Designing a minibinder against a heme-binding protein from Pseudomonadota

Target heme-binding protein: MNSGIPLADTRLSDPLSMATARLALDTALQYACNHGWRVSVAVLDGGGHLLAFGRSAGAPLHTIDLAQDKALTAVSFALPTADVGKRLRDAPDHVRQCLILRPRLVPMGGALPLHLGDRLVGAIGVSGASEEQDCDCATAGYDAITDNLQR

Starting binder: SSNDANITIKASISEKNGIPILPIDYRDKERGPILFIKEMPGPLNEEVLEEAVRDGARVVQRFYGLSEEEFQRIFERMLAKAREAMREFN

Modelled complex:
């Protein structure tokens, strides 16, 4: 029985399912709740489509857009947003200035690309706590779905 | 747009660790699906519910670039579904 190899090799399907996006979202929100942090969380697919979005009770209004922008940055660069910041620091001044003028570029920690093996399939972004705390939430969400992504 | 047939909205209310949550599944046949989940503070009531729904409708509006007229239609539909869910949750 070769049912472990999907027929979708000739038929494209979304490699990051809504169910998987929901699990990442729920876990990141629960992690924040368990620590008393109030955050917004966004999960995008590899094309930048918003699959899932959630917001803690009392998360600041600005976190709604910032979580989405962090996730978009992570999927666009295929890097954690903390690492995007390091890359911009090392860039020539004219390149750095051009990139930071992009309206939705957020080179702040709190978002991670999501990979299936070496394949970029999406991103998760978190905003509302410190950068390190936002990263912890994003990591919790990613860790919850790694089995789904690696299988 | 008046393409209501292209849009499906589902809402439910459940409780997680004592916190009411409102998942809203918004599906637009042309634009794609978005799942929105709002944790709602304190005792669940109409004002809390409406705020949560408005947040979700604004996320959809911003992501798809919807007009205020489109926003209002989606908001009203989401709110109707959320009210139904609140009645069943209580």
């Amino acid at each position: 029985m070769n049912s472990g190899i999907p027929l979708a090799d000739t038929r494209l399907s979304d490699p990051l399912s809504m169910a998987t996006a929901r699990l990442a979202l729920d876990t990141a929100l629960q992690y924040a709740c368990n620590h008393g942090w109030r955050v917004s969380v966004a999960v995008l697919d590899g094309g930048g489509h918003l699959l899932a979005f959630g917001r803690s009770a009392g998360a600041p209004l600005h976190t709604i857009d910032l979580a989405q922008d962090k996730a978009l940055t992570a999927v666009s660069f295929a890097l954690p947003t903390a690492d995007v910041g390091k890359r911009l620091r090392d860039a020539p001044d004219h390149v750095r200035q051009c990139l930071i003028l992009r309206p939705r570029l957020v080179p702040m920690g709190g978002a991670l690309p999501l990979h299936l093996g070496d394949r970029l399939v999406g991103a998760i972004g978190v905003s509302g706590a410190s950068e390190e705390q936002d990263c912890d939430c994003a990591t919790a969400g990613y860790d919850a779905i790694t089995d789904n992504l690696q299988r | 747009s008046s393409n209501d047939a292209n849009i499906t909205i589902k809402a439910s209310i459940s409780e997680k660790n004592g916190i009411p949550i409102l998942p809203i599944d918004y599906r637009d046949k042309e634009r794609g699906p978005i799942l929105f989940i709002k944790e709602m503070p304190g005792p669940l009531n109409e004002e809390v519910l409406e705020e949560a729904v408005r947040d979700g409708a604004r996320v959809v509006q911003r992501f798809y670039g919807l007009s205020e007229e489109e926003f209002q239609r989606i908001f009203e539909r989401m709110l109707a579904k959320a009210r139904e869910a609140m009645r069943e949750f209580n």

All structures and outcomes here were computed, by predicting each complex and assessing its interface, and none was measured.

1. With the swap I34L, the predicted affinity of the binder for the target fell. In the starting design, I34 sat on the binder's third strand and rested against L50 in a target loop. With leucine there, the binder could not be placed reliably on the target, so there were no new contacts to compare. The two side chains are equally large, but isoleucine branches at its beta carbon, which tends to favor a strand, and that shape may have mattered. The starting design remained the incumbent, meaning the best design so far.

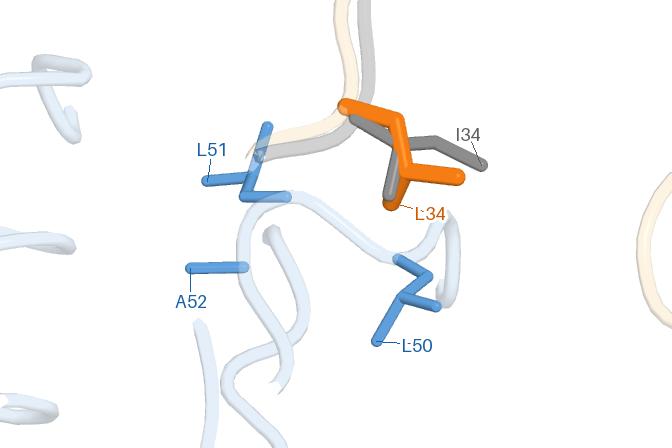
The I34L swap beside target L50, L51 and A52, with the old side chain in gray, the new one in orange and target residues in blue. Dashes in these pictures mark polar contacts in a single prediction; only those that persist from model to model count as bonds in the text.

2. Carrying I37Y, the binder was predicted to attach less firmly. Binder I37, also on the third strand, lay against R22 and L25 of a target helix, while its backbone hydrogen-bonded to target F53 and R55 as neighboring strands do in a sheet. The tyrosine variant had no dependable bound arrangement. A plausible reading is that the large ring did not fit beside the helix while the strands stayed paired. The incumbent kept I37.

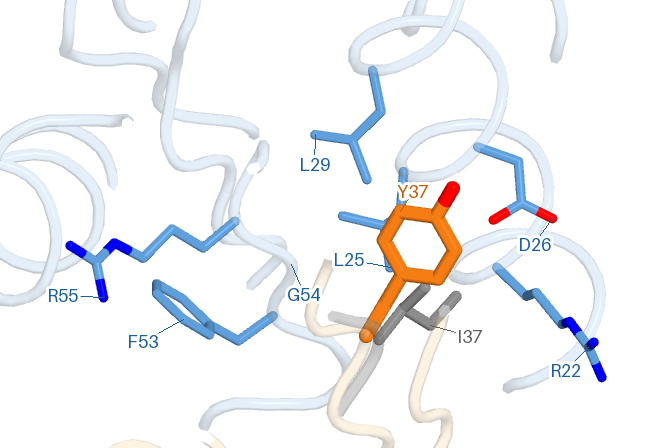
The I37Y swap among target residues including R22, L25, F53 and R55.

3. As for F63T, modelled binding was essentially unaffected. F63, on the binder's first helix, had leaned on target H49 and L50, whereas the smaller threonine only grazed target L50 and Q68. Next door, binder R62 gained a hydrogen bond to the backbone of target D65. Either the aromatic ring contributed little overall or the new bond made up for its loss. The swap was not carried forward.

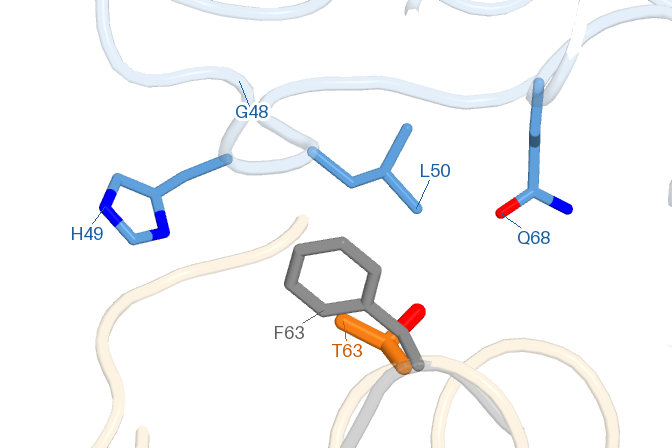
The F63T swap with target G48, H49, L50 and Q68.

4. The predicted affinity for F63E was classed as greatly improved. Glutamate gave up the contact with target H49, stayed against target L50 and formed a hydrogen bond to the L50 backbone. Binder R62 again reached the backbone of target D65, but it had done so with threonine for no net gain. The likelier cause was therefore the carboxylate, a group well suited to accepting a hydrogen bond from an exposed amide in a loop. This variant became the incumbent.

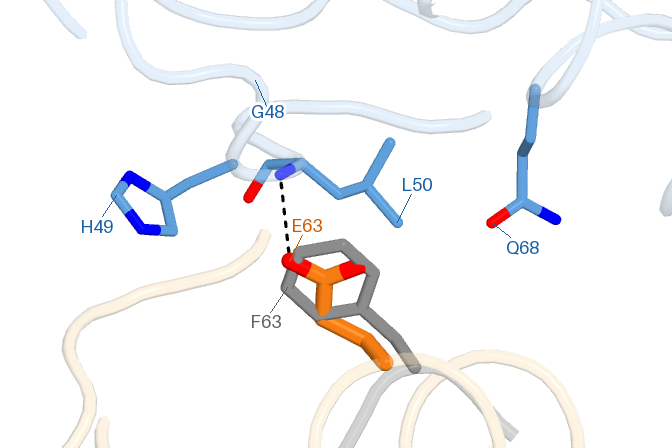
The F63E swap beside target G48, H49, L50 and Q68.

5. With I37N, the computed affinity fell sharply below that of the new incumbent. Isoleucine had supplied a nonpolar surface to target L25 and the long side chain of target R22, and with asparagine no trustworthy complex emerged. Asparagine is not bulky, so crowding was an unlikely explanation. It is polar and a poor strand former, however, and may have weakened both the side-chain packing and the backbone pairing. The swap was dropped.

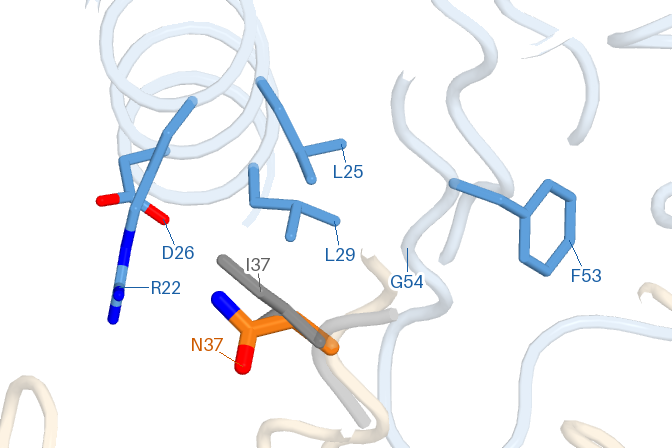
The I37N variant laid onto the earlier design's pose, near target R22, L25, L29 and F53.

6. Carrying K10E, the binder was expected to hold the target much more firmly. Position 10 lay on the binder's first strand, and neither lysine nor glutamate kept up any contact with the target, so the contacts did not explain the gain. Reversing a charge can alter a binder's own fold or its long-range electrostatics, though both remained conjecture here. The variant became the incumbent, now carrying K10E and F63E.

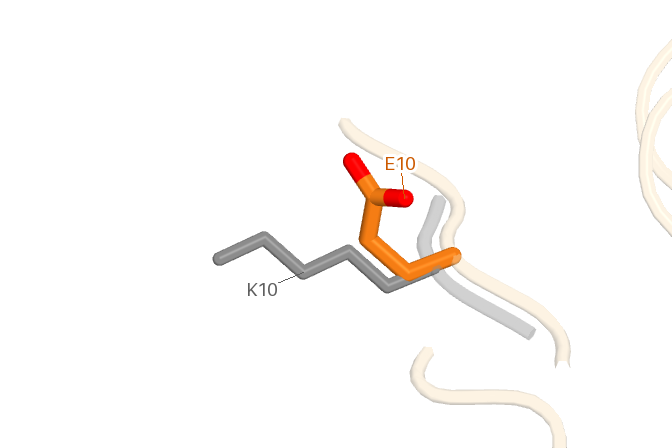
The K10E swap, with no target residue near enough to be drawn.

7. In the case of E63F, predicted binding suffered badly. The restored phenylalanine settled against target H49 and L50 as before, but the hydrogen bond to the L50 backbone disappeared, as did the one from binder R62 to the backbone of target D65. The reversal showed that the advantage of glutamate at position 63 persisted with K10E present, and the incumbent kept E63.

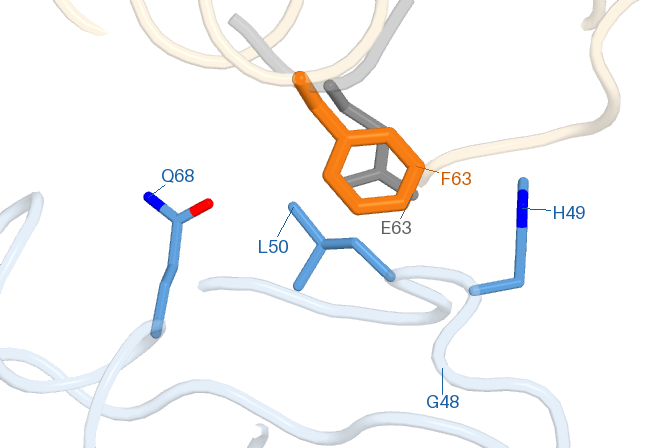
The E63F swap with target G48, H49, L50 and Q68.

8. The modelled affinity for I37Q was classed as severely compromised. Where isoleucine had met target R22 and L25 and paired with the target strand, glutamine left the binder without a well-defined placement. Glutamine reaches farther than asparagine, yet fared similarly. Together with tyrosine, these variants suggested that this site preferred a compact, wholly nonpolar side chain. The incumbent was unchanged.

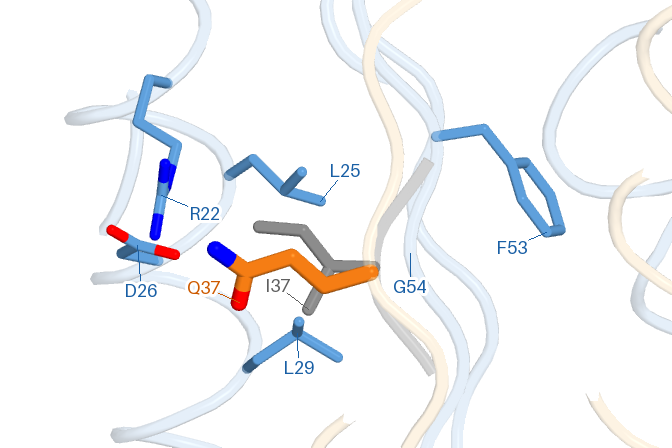
The I37Q variant superposed on the earlier design's pose, near target R22, L25, L29 and F53.

9. With R62I, the predicted affinity dropped steeply. From the binder's first helix, R62 had formed salt bridges with D65 and D69 on a target helix, lying along D65 and hydrogen-bonding to its backbone as well. Isoleucine, short and uncharged, kept only a glancing contact with target D65. Pairing with this acidic patch was apparently worth more than any repulsion the arginine felt from nearby target R104. R62 stayed.

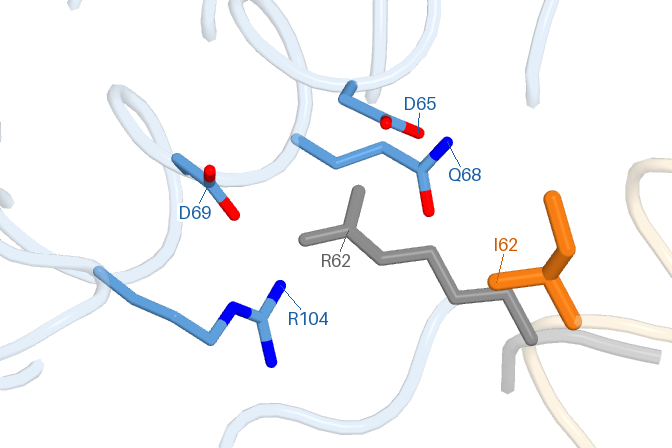
The R62I swap facing target D65, Q68, D69 and R104.

10. Carrying E63I, the binder was predicted to attach far less firmly. Isoleucine still touched target L50, but its hydrocarbon side chain could not hydrogen-bond to the backbone there. Farther away, binder E39 lost its backbone bonds to target R55 and A57 and its contact with target S56, which suggested that the end of the paired strand had shifted. As with phenylalanine, nonpolar contact at position 63 seemed a poor substitute for the carboxylate, and the incumbent stood.

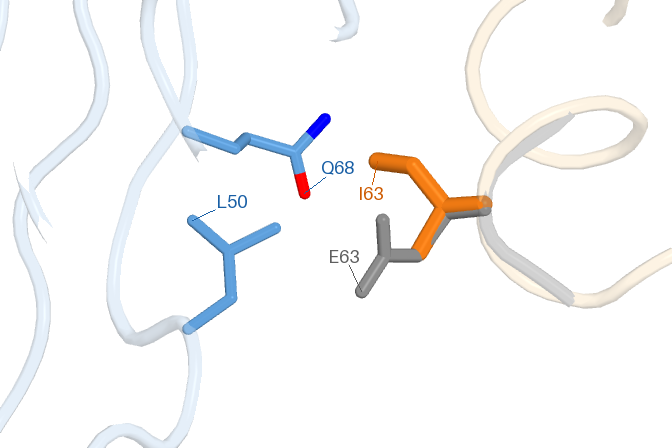
The E63I swap near target L50 and Q68, with the old binder laid onto the new pose.

11. As for P23S, computed binding improved. Proline, on the binder's second strand, had made no lasting contact with the target, and serine only brushed target R22. On the third strand, however, binder K38 came to rest against target R55, and binder E39 against target A57. Proline lacks an amide hydrogen and restricts the backbone, so replacing it may have let the binder's sheet sit more closely on the target. This variant became the incumbent, carrying K10E, P23S and F63E.

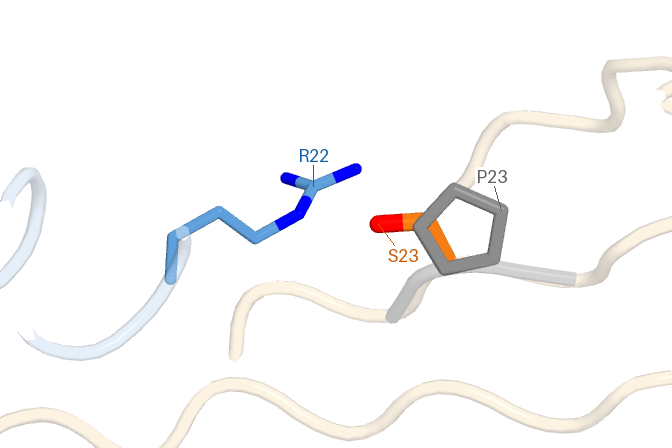
The P23S swap beside target R22.

12. The expected affinity for I37V was classed as about unaltered. Valine preserved the contact with target L25 and the backbone hydrogen bonds to target F53 and R55, while binder S23 gained a hydrogen bond to target R22. Unlike the earlier replacements at position 37, valine shares isoleucine's nonpolar, beta-branched character, which probably explained why it was tolerated. It brought no clear advantage, so the incumbent kept I37.

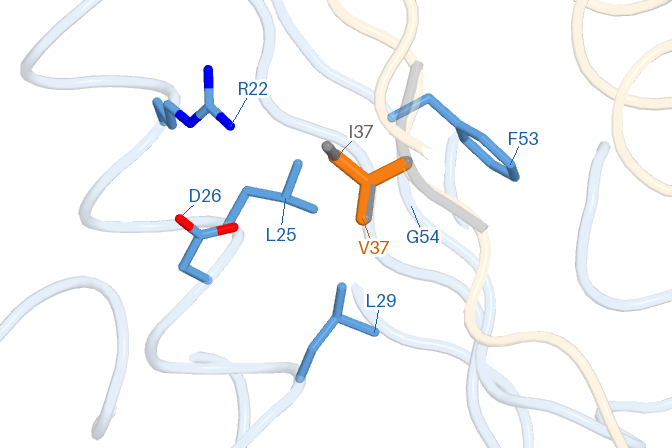
The I37V swap among target residues including R22, L25, L29 and F53.

13. With E63Y, the modelled affinity fell a long way. Tyrosine lay against target H49 and L50 and hydrogen-bonded to the backbone of target G48, H49 and L50, where glutamate had engaged L50 alone. Elsewhere, binder K16 lost its hydrogen bond to target Q30, and binder R62 lost its bond to the backbone of target D65. The bulky, neutral ring may have been accommodated at the expense of the wider fit, or the missing charge may have mattered. Hydrogen bonding to this loop was evidently not sufficient by itself, and E63 stayed.

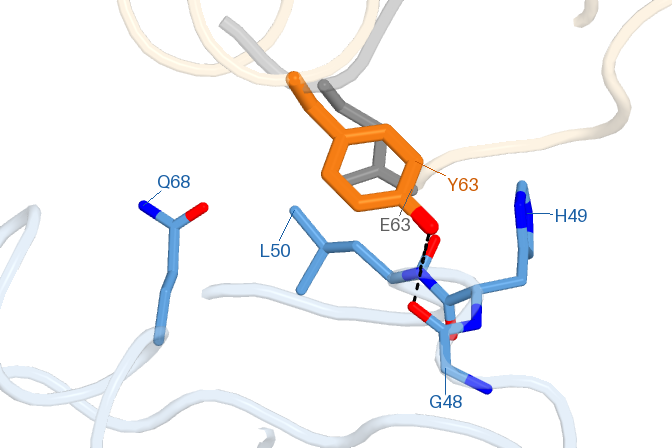
The E63Y swap next to target G48, H49, L50 and Q68.

14. Carrying S23K, the binder was expected to attach much less firmly. Serine had merely skimmed target R22, whereas lysine brought a positive charge close to that arginine. Binder R62 gained contact with target Q68, and binder E63 with target H49, but these did not make up the difference. Repulsion between like charges was the simplest interpretation, and the incumbent kept S23.

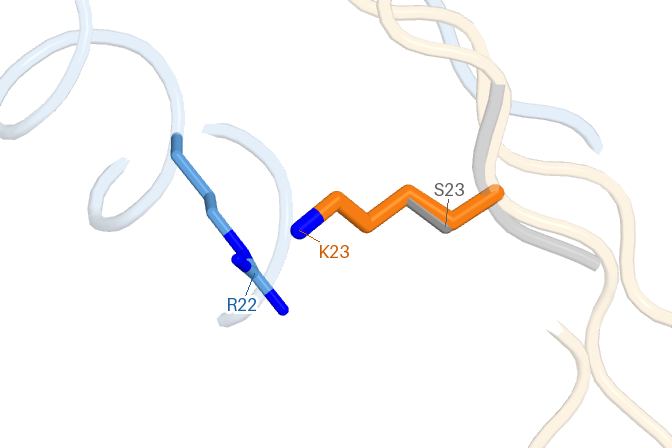
The S23K swap beside target R22.

15. In the case of F36I, predicted binding was largely unaffected. On the binder's third strand, both side chains nestled against target F53, which implied that the contact called for a nonpolar surface but not necessarily a ring. Binder E39 gained a hydrogen bond to the backbone of target A57, while binder R62 lost its bond to the backbone of target D65. The swap was not adopted.

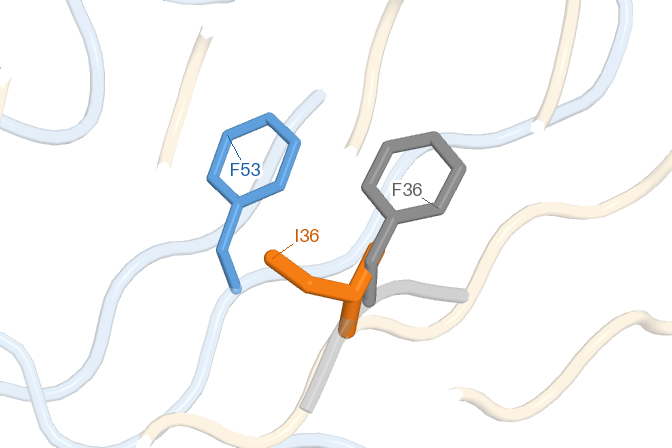
The F36I swap next to target F53.

16. The computed affinity for L35P was classed as heavily compromised. In the middle of the binder's third strand, L35 had contacted target R22 and A52 and made backbone hydrogen bonds with target L51 and F53. The proline variant yielded no credible bound structure. Proline cannot donate a backbone hydrogen bond and tends to distort a strand, so it probably broke the pairing between the two proteins. The incumbent kept L35.

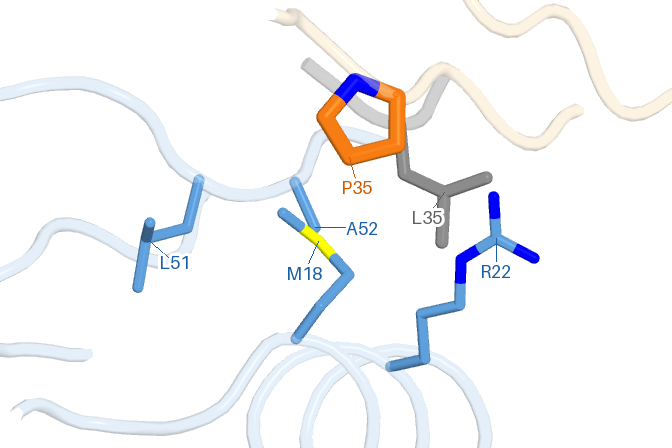
The L35P swap among target M18, R22, L51 and A52.

17. With D55E, the predicted affinity stayed about where it was. Binder D55, on the first helix, had formed a salt bridge with target R55. The longer glutamate kept that bridge and added close contact with target R55 and I64. Meanwhile, binder E39 traded its backbone pairing with target A57 for a different hydrogen bond to that backbone, binder K38 lost its packing against target R55, and binder R62 lost its bond to the backbone of target D65. Gains and losses appeared to cancel, and the incumbent stood.

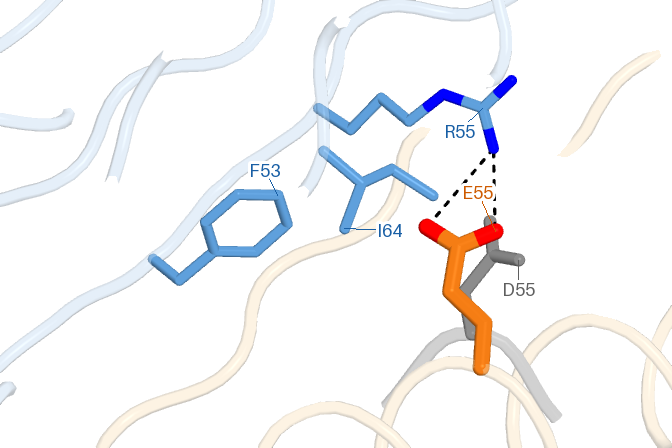
The binder's D55E swap with target F53, R55 and I64.

18. Carrying L35V, the binder was predicted to attach with about equal firmness. Valine retained the backbone bonds to target L51 and F53 and the contacts with target R22 and A52, and also met target M18. Binder I37 gained contact with target L29 and binder R62 with target Q68, while binder E39 no longer rested against target A57. Set beside the proline result, this suggested that an intact strand mattered more here than the exact size of the nonpolar side chain. The swap was not kept.

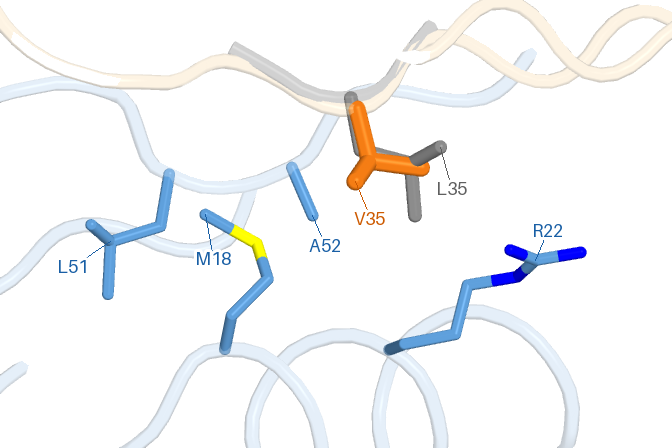
The L35V swap among target M18, R22, L51 and A52.

The best design overall was variant 11, which carried K10E, P23S and F63E. Its interface was modelled with confidence, and it was predicted to bind far better than the starting design.

Final binder: SSNDANITIEASISEKNGIPILSIDYRDKERGPILFIKEMPGPLNEEVLEEAVRDGARVVQREYGLSEEEFQRIFERMLAKAREAMREFN

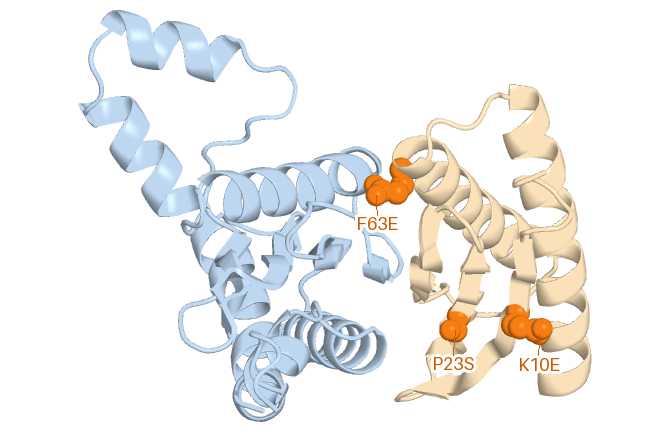
The whole final complex, with the target in pale blue, the binder in pale orange and the side chains that differ from the start as orange spheres.

The predictions favored a binder whose third strand paired with the target backbone from L51 to A57, through binder positions 35, 37 and 39. Along that strand, they favored isoleucine over leucine at 34, against target L50. They accepted leucine or valine at 35, phenylalanine or isoleucine at 36 against target F53, and isoleucine or valine at 37 against target L25. The swaps to avoid were proline at 35 and polar or bulky residues at 37.

On the binder's first helix, the predictions favored well-placed charges: glutamate at 63 for the backbone of target L50, arginine at 62 for target D65 and D69, and either acidic residue at 55 for target R55. Replacing E63 with an aromatic or aliphatic residue, or R62 with isoleucine, was very costly to predicted binding. Beyond these main contacts, they preferred serine to proline or lysine at binder position 23, near target R22, and glutamate to lysine at binder position 10, for reasons the contacts did not reveal.